The nanobody studied here covered a surface of the Immunity protein 63 domain-containing protein from Mycobacteriaceae that ran from a helix near the end of the chain, across neighboring loops, to a group of strands. All structures and binding outcomes were computed, and none was measured.

Target sequence: MKSLLEFFLHYLDFLYLDPRYHVTDSTTSGDPTTNASLTLTGPLISLELTNDRGQFGFAIAPTALAESPDNWFRATLIRQYLDDYDETNVVSPDETVAWIRSNRDRIEQLFVEGEAEHSCEELINLAKALAIKYFGPPQG

Starting nanobody: QLQLVESGGGLVQAGGSLRLSCTASGSSYDMGWFRQGPGKEREFVAVIEVRFGNTYYVDSVKGRFTISRDNAKNTLYLQMNSLKSEDTAVYYCAAVDRNDLRKSYWGKGTRVTVSS

Predicted structure:
Amino acid sequence: MKSLLEFFLHYLDFLYLDPRYHVTDSTTSGDPTTNASLTLTGPLISLELTNDRGQFGFAIAPTALAESPDNWFRATLIRQYLDDYDETNVVSPDETVAWIRSNRDRIEQLFVEGEAEHSCEELINLAKALAIKYFGPPQG
Amino acid sequence: QLQLVESGGGLVQAGGSLRLSCTASGSSYDMGWFRQGPGKEREFVAVIEVRFGNTYYVDSVKGRFTISRDNAKNTLYLQMNSLKSEDTAVYYCAAVDRNDLRKSYWGKGTRVTVSS
Repeated sequence: MKSLLEFFLHYLDFLYLDPRYHVTDSTTSGDPTTNASLTLTGPLISLELTNDRGQFGFAIAPTALAESPDNWFRATLIRQYLDDYDETNVVSPDETVAWIRSNRDRIEQLFVEGEAEHSCEELINLAKALAIKYFGPPQG
Repeated sequence: QLQLVESGGGLVQAGGSLRLSCTASGSSYDMGWFRQGPGKEREFVAVIEVRFGNTYYVDSVKGRFTISRDNAKNTLYLQMNSLKSEDTAVYYCAAVDRNDLRKSYWGKGTRVTVSS
């Protein structure tokens, strides 16, 4: 939790200083392989920051549909959807946050009422296509 | 290096059920099932993502197959119900490390035969 909070305070000020965003959940327990998570909820999107053994990850959901785990998407998937940026080009966690900061309005627009279900369907289809791609053929 | 070991294949009548298992030596992987039918290319069946447990299925198995994972046992499952002859294939367990998407790992496969 300590390192996750240090990262949160340093990089996520654009969310925690916004009065429309609230910390709504945190975890410090789970199986031995997970360390901590923190969830912020805004009017259109919810964001989860995770620290898994020193590796920070970001997932985003439409707040209206966030009760379903199927509607949570890694930030790198959303970046590939919006910018055609290949997520296999691994970037630092602070670069991912910088992208979220710069593209917050575009991300929120995906998930406005009336669009959120369609956008989730498109993101799910992209995730499925990428999952198939990443497994690839056996190396022979 | 990740080791994947499948089990649970066999001969079953159409309409029957089987449960495939795959043991893995780690917990930081997206995992899935692929199959290769006679004279066909290997095809995607189902995937479960490591972080949020999101599942994806090929349309032909939706509603009949269920992928799940028991993290305490490091075991991936595929519950196959209402089996059809077109489900006859060698089923492969596969894994991808979310930290190195260029690396995939494959089991040796387990044979499933669905007889009419």

Residues are numbered sequentially along each chain, without an antibody numbering scheme. In the starting model, binder F34, V47, A94, V96, S104 and W106 surrounded F135 on the target helix, while binder R51 and F52 reached the strands. This nanobody was the first working design, and each variant was compared with the working design from which it was made.

## Variant 1: E49R

E49R was predicted to bind worse. The glutamate had formed a salt bridge with target loop residue R74, and the variant could not be placed confidently. Reversing the charge probably turned an attraction into a repulsion.

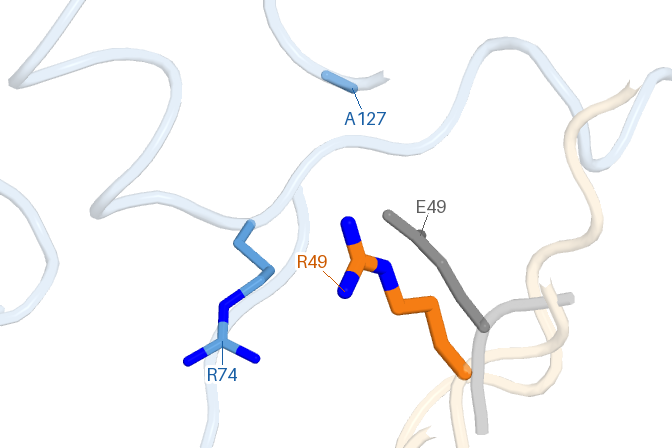
E49R beside target R74 and A127, with the old side chain gray, the new one orange and target residues blue. Each close-up shows one of several predicted models, with close polar atoms joined by dashes; a bond that most other predictions lack is treated as absent in the text.

## Variant 2: S104I

Predicted affinity fell with S104I. The serine had rested against target F135 and hydrogen-bonded to its backbone. Isoleucine is bulkier and has no hydroxyl, which may explain why no reliable binding mode emerged.

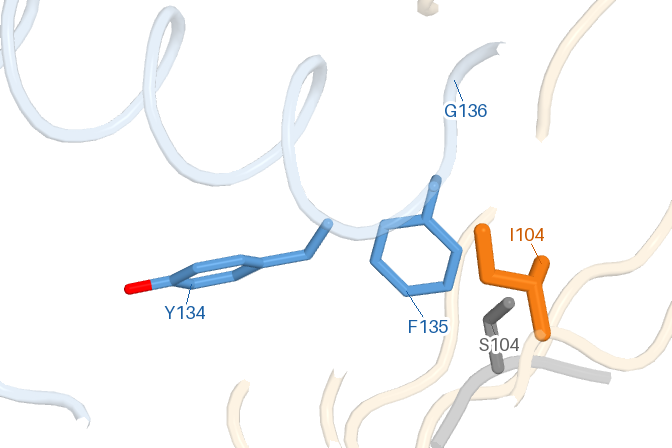
S104I with target Y134, F135 and G136.

## Variant 3: D30N

D30N was favored by the calculation and entered the working design. Whereas aspartate had only grazed target F135, asparagine packed against it and hydrogen-bonded to the backbone of target A131. A neutral amide, able to donate a hydrogen bond, plausibly suited this nonpolar patch better. Among other shifts, binder R102 gained a hydrogen bond to target T88, and binder N54 lost one to target W72.

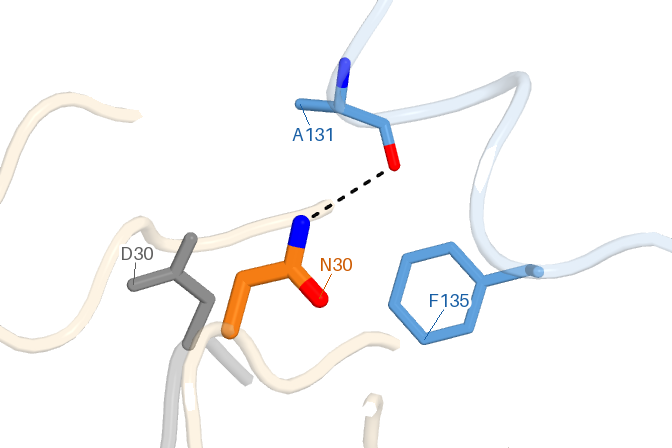
D30N next to target A131 and F135.

## Variant 4: A94K

A94K was strongly disfavored by the calculation. Alanine had sat against target F135, where a long, charged lysine probably could not fit or remain hydrated. The variant's position on the target was uncertain.

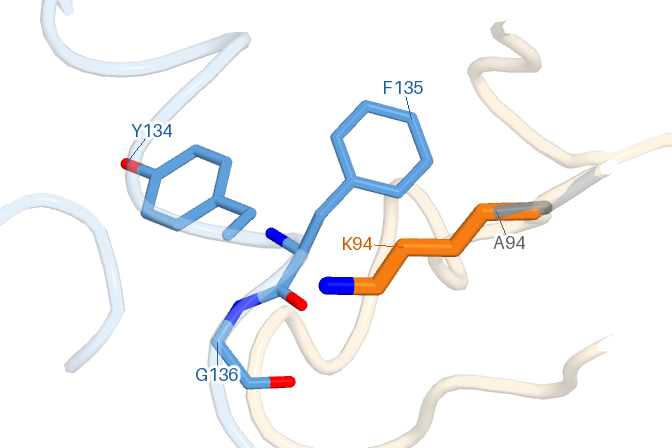
A94K laid onto the earlier design's pose, near target Y134, F135 and G136.

## Variant 5: V47T

Predicted affinity was essentially unchanged by V47T, and valine was kept. Valine had touched target A131 and F135, while threonine touched only F135. Their similar size and branching apparently made the added hydroxyl tolerable.

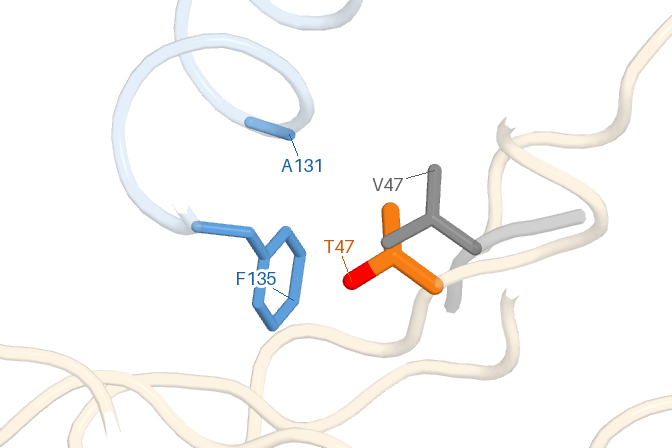
V47T beside target A131 and F135.

## Variant 6: V96G

The V96G variant was predicted to bind worse. Valine had lain against the rings of target Y134 and F135, and without it the complex was not modelled with confidence. Glycine presumably left a gap and may also have loosened the backbone.

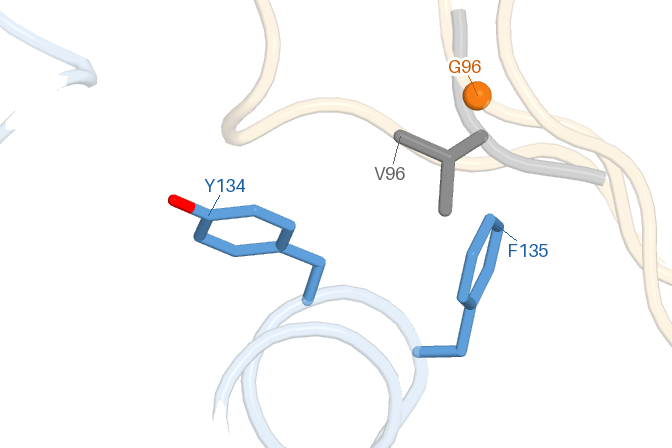
V96G with target Y134 and F135.

## Variant 7: K103F

With K103F, predicted affinity fell sharply. The lysine had made no consistent contact with the target, and the variant had no dependable placement, so the contacts did not explain the loss.

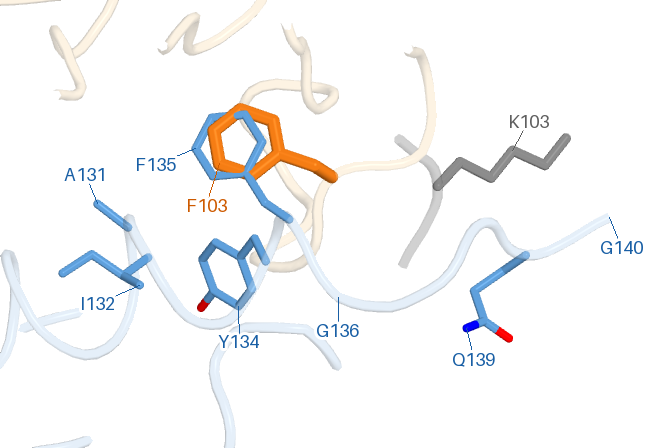
K103F superimposed on the earlier design's pose, with target residues including Y134, F135 and Q139.

## Variant 8: R51Y

R51Y was predicted to bind about equally well and was not adopted. On the strands, arginine's hydrogen bond to target T50 gave way to one from tyrosine to target Q55, while some contacts elsewhere lapsed. A positive charge therefore seemed unnecessary here.

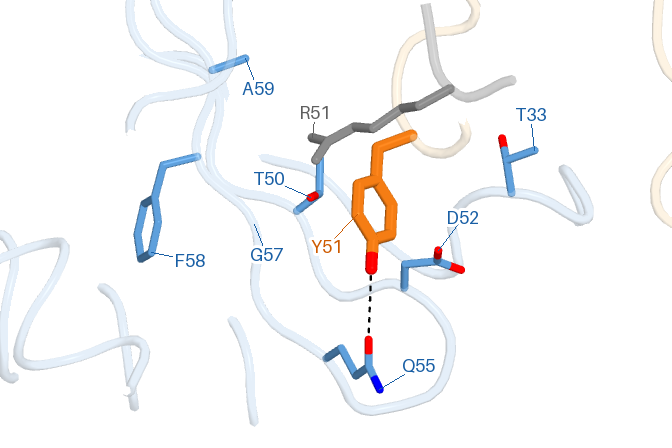
R51Y among target residues including T50, D52, Q55 and G57.

## Variant 9: Y56P

The calculation heavily disfavored Y56P. Tyrosine had stretched along the target helix over A127, K128 and A131, and no convincing complex was obtained with proline. The mutation removed a broad aromatic surface and may have distorted the binder's backbone.

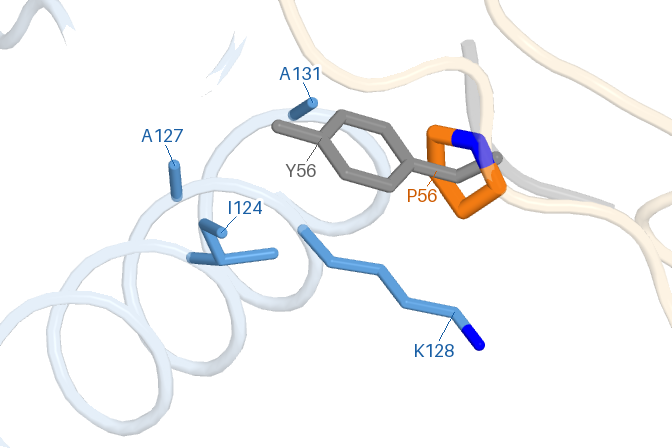
Y56P laid onto the earlier design's pose, beside target I124, A127, K128 and A131.

## Variant 10: V47Y

V47Y lowered predicted affinity. Tyrosine contacted target A131 and F135 as valine had, but binder Y29, N30 and Y56 lost their respective contacts with target Y134, F135 and A131. The larger ring may have crowded other residues off the helix, outweighing contacts gained elsewhere.

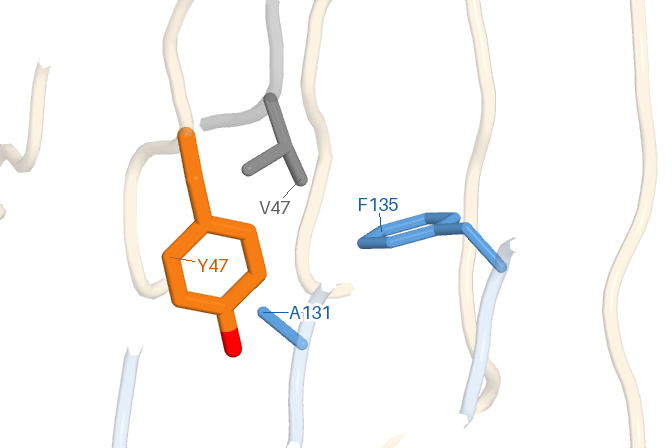
V47Y next to target A131 and F135.

## Variant 11: N30F

Predicted affinity rose with N30F, which was carried forward. Phenylalanine gave up the hydrogen bond to the target A131 backbone but packed against A131, Y134 and F135 together. Covering this hydrophobic patch appeared to be worth more than the polar bond. Other changes included the return of the hydrogen bond between binder N54 and target W72.

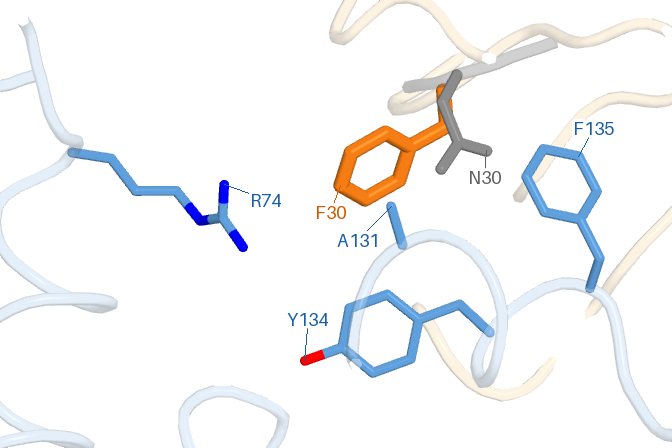
N30F with target R74, A131, Y134 and F135.

## Variant 12: F52V

F52V was disfavored by the calculation. The phenyl ring had spanned target strand residues G57, F58 and A59 and reached target R74, whereas valine met only target W72. The shorter side chain was probably unable to cover the same surface.

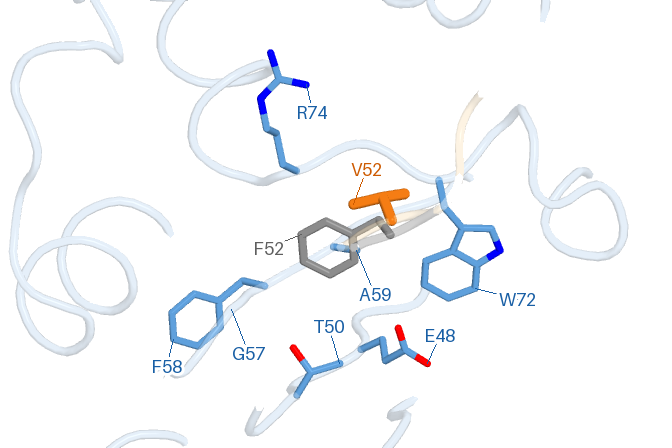
F52V near target residues including G57, F58, A59, W72 and R74.

## Variant 13: G32E

G32E was predicted to bind much worse. Glycine had just brushed target F135, and the variant found no well-defined position. The absence of a side chain likely left room for the target's ring, which glutamate would confront with both bulk and charge.

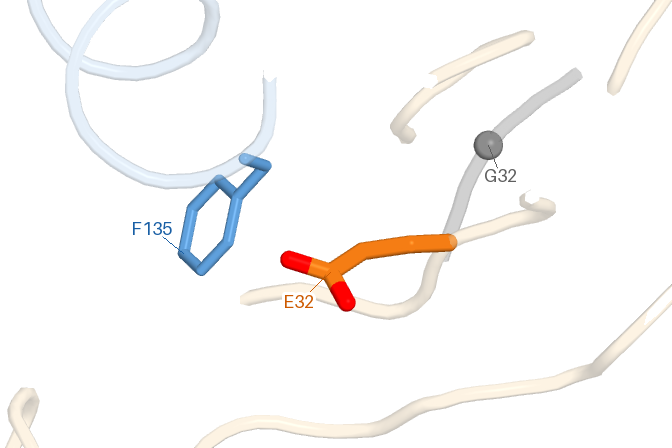
G32E beside target F135.

## Variant 14: F30W

F30W caused a large fall in predicted affinity. Tryptophan retained the contacts with target A131, Y134 and F135 and added target R74. However, binder F44 and Y57 lost their hold on target K128, and binder R98 lost its hydrogen bond to the target D52 backbone. The bigger ring may have shifted the binder, trading a local contact for more distant ones.

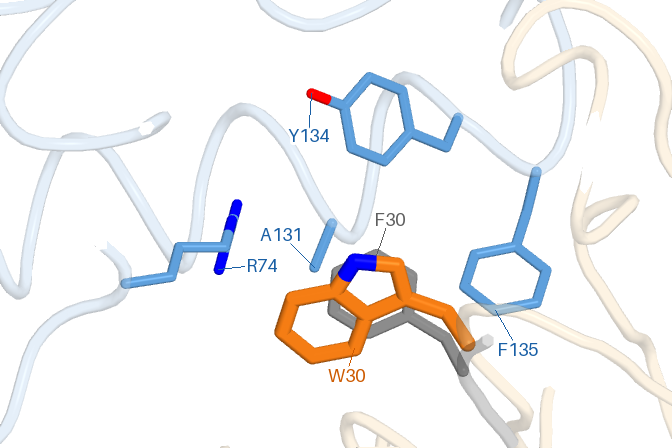
F30W with target R74, A131, Y134 and F135.

## Variant 15: S104V

The calculation disfavored S104V. Valine still touched target F135 but lacked serine's hydrogen bond to that residue's backbone. Together with S104I, this suggested that a branched hydrophobic group was a poor substitute for the small, hydroxyl-bearing side chain.

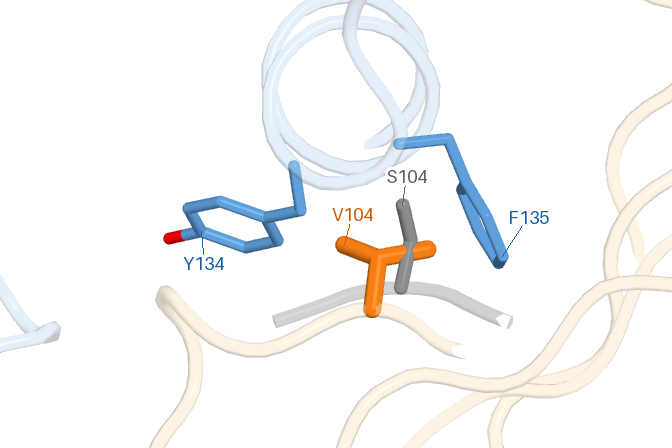
S104V next to target Y134 and F135.

## Variant 16: N54Y

The N54Y variant was predicted to bind far worse. Asparagine had hydrogen-bonded to the backbone of target loop residue W72, while tyrosine only leaned against that residue. Because D30N had been favored despite losing the same bond, tyrosine's bulk may also have contributed.

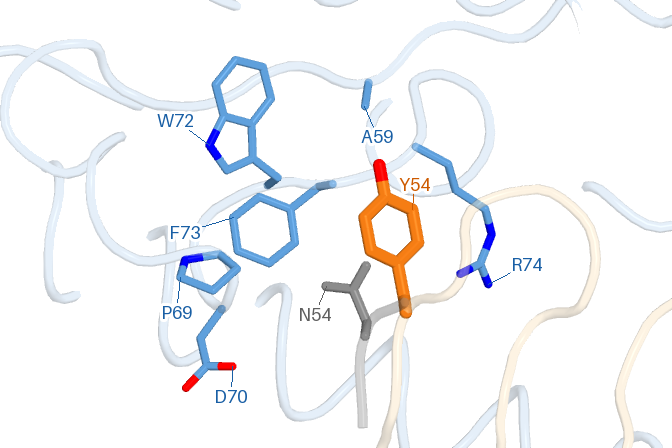
N54Y among target residues including P69, D70, W72 and R74.

## Variant 17: R51M

Predicted affinity rose substantially with R51M, and the variant became the working design. Arginine, by then hydrogen-bonded to the target Q55 backbone, was replaced by a methionine lying across target T50, D52, Q55 and G57. Binder F52 also gained contact with target T50, and binder R98 exchanged a like-charge approach to target R53 for a hydrogen bond to its backbone. Since neutral tyrosine had brought no gain in an earlier background, the benefit probably reflected methionine's flexible, nonpolar fit more than charge removal alone.

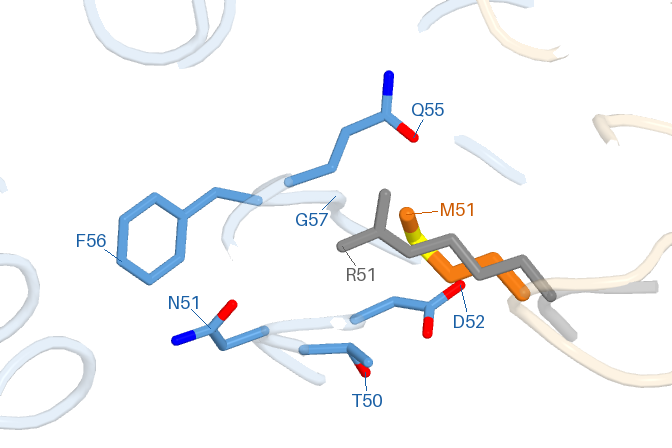
R51M with target residues including T50, D52, Q55 and G57.

## Final design

The best design overall carried D30F, reached through asparagine, and R51M. It was predicted to bind far better than the starting nanobody, and its interface was modelled with confidence.

Final sequence: QLQLVESGGGLVQAGGSLRLSCTASGSSYFMGWFRQGPGKEREFVAVIEVMFGNTYYVDSVKGRFTISRDNAKNTLYLQMNSLKSEDTAVYYCAAVDRNDLRKSYWGKGTRVTVSS

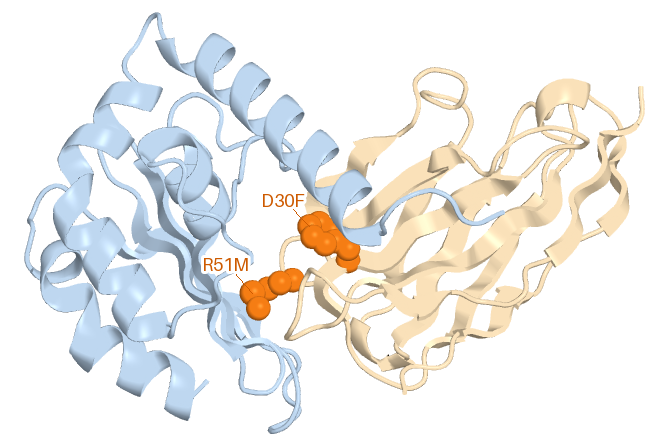
The whole final complex, with the target pale blue, the binder pale orange and the side chains changed by D30F and R51M as orange spheres.

The predictions favored a close-fitting, largely hydrophobic enclosure around target F135, formed by binder F30, F34, V47, A94, V96 and W106, with F30 and V96 also covering target Y134. Phenylalanine was the best residue tried at binder position 30, and position 47 accepted valine or threonine. Binder F44 and Y56 extended the aromatic cover along the helix, although F34, F44 and W106 were never varied. On the target strands, the preference was for flexible methionine at binder position 51 and an aromatic ring at 52.

The favored polar contacts ran from acidic binder E49 to target R74, and from small binder N54 and S104 to the backbones of target W72 and F135. In the binder, the predictions argued against reversing the charge at 49, placing larger charged residues at 32 or 94, and using oversized rings at 30, 47 or 54. They also disfavored smaller residues at 52 or 96, proline at 56, branched hydrophobic residues at 104 and, for unexplained reasons, phenylalanine at 103.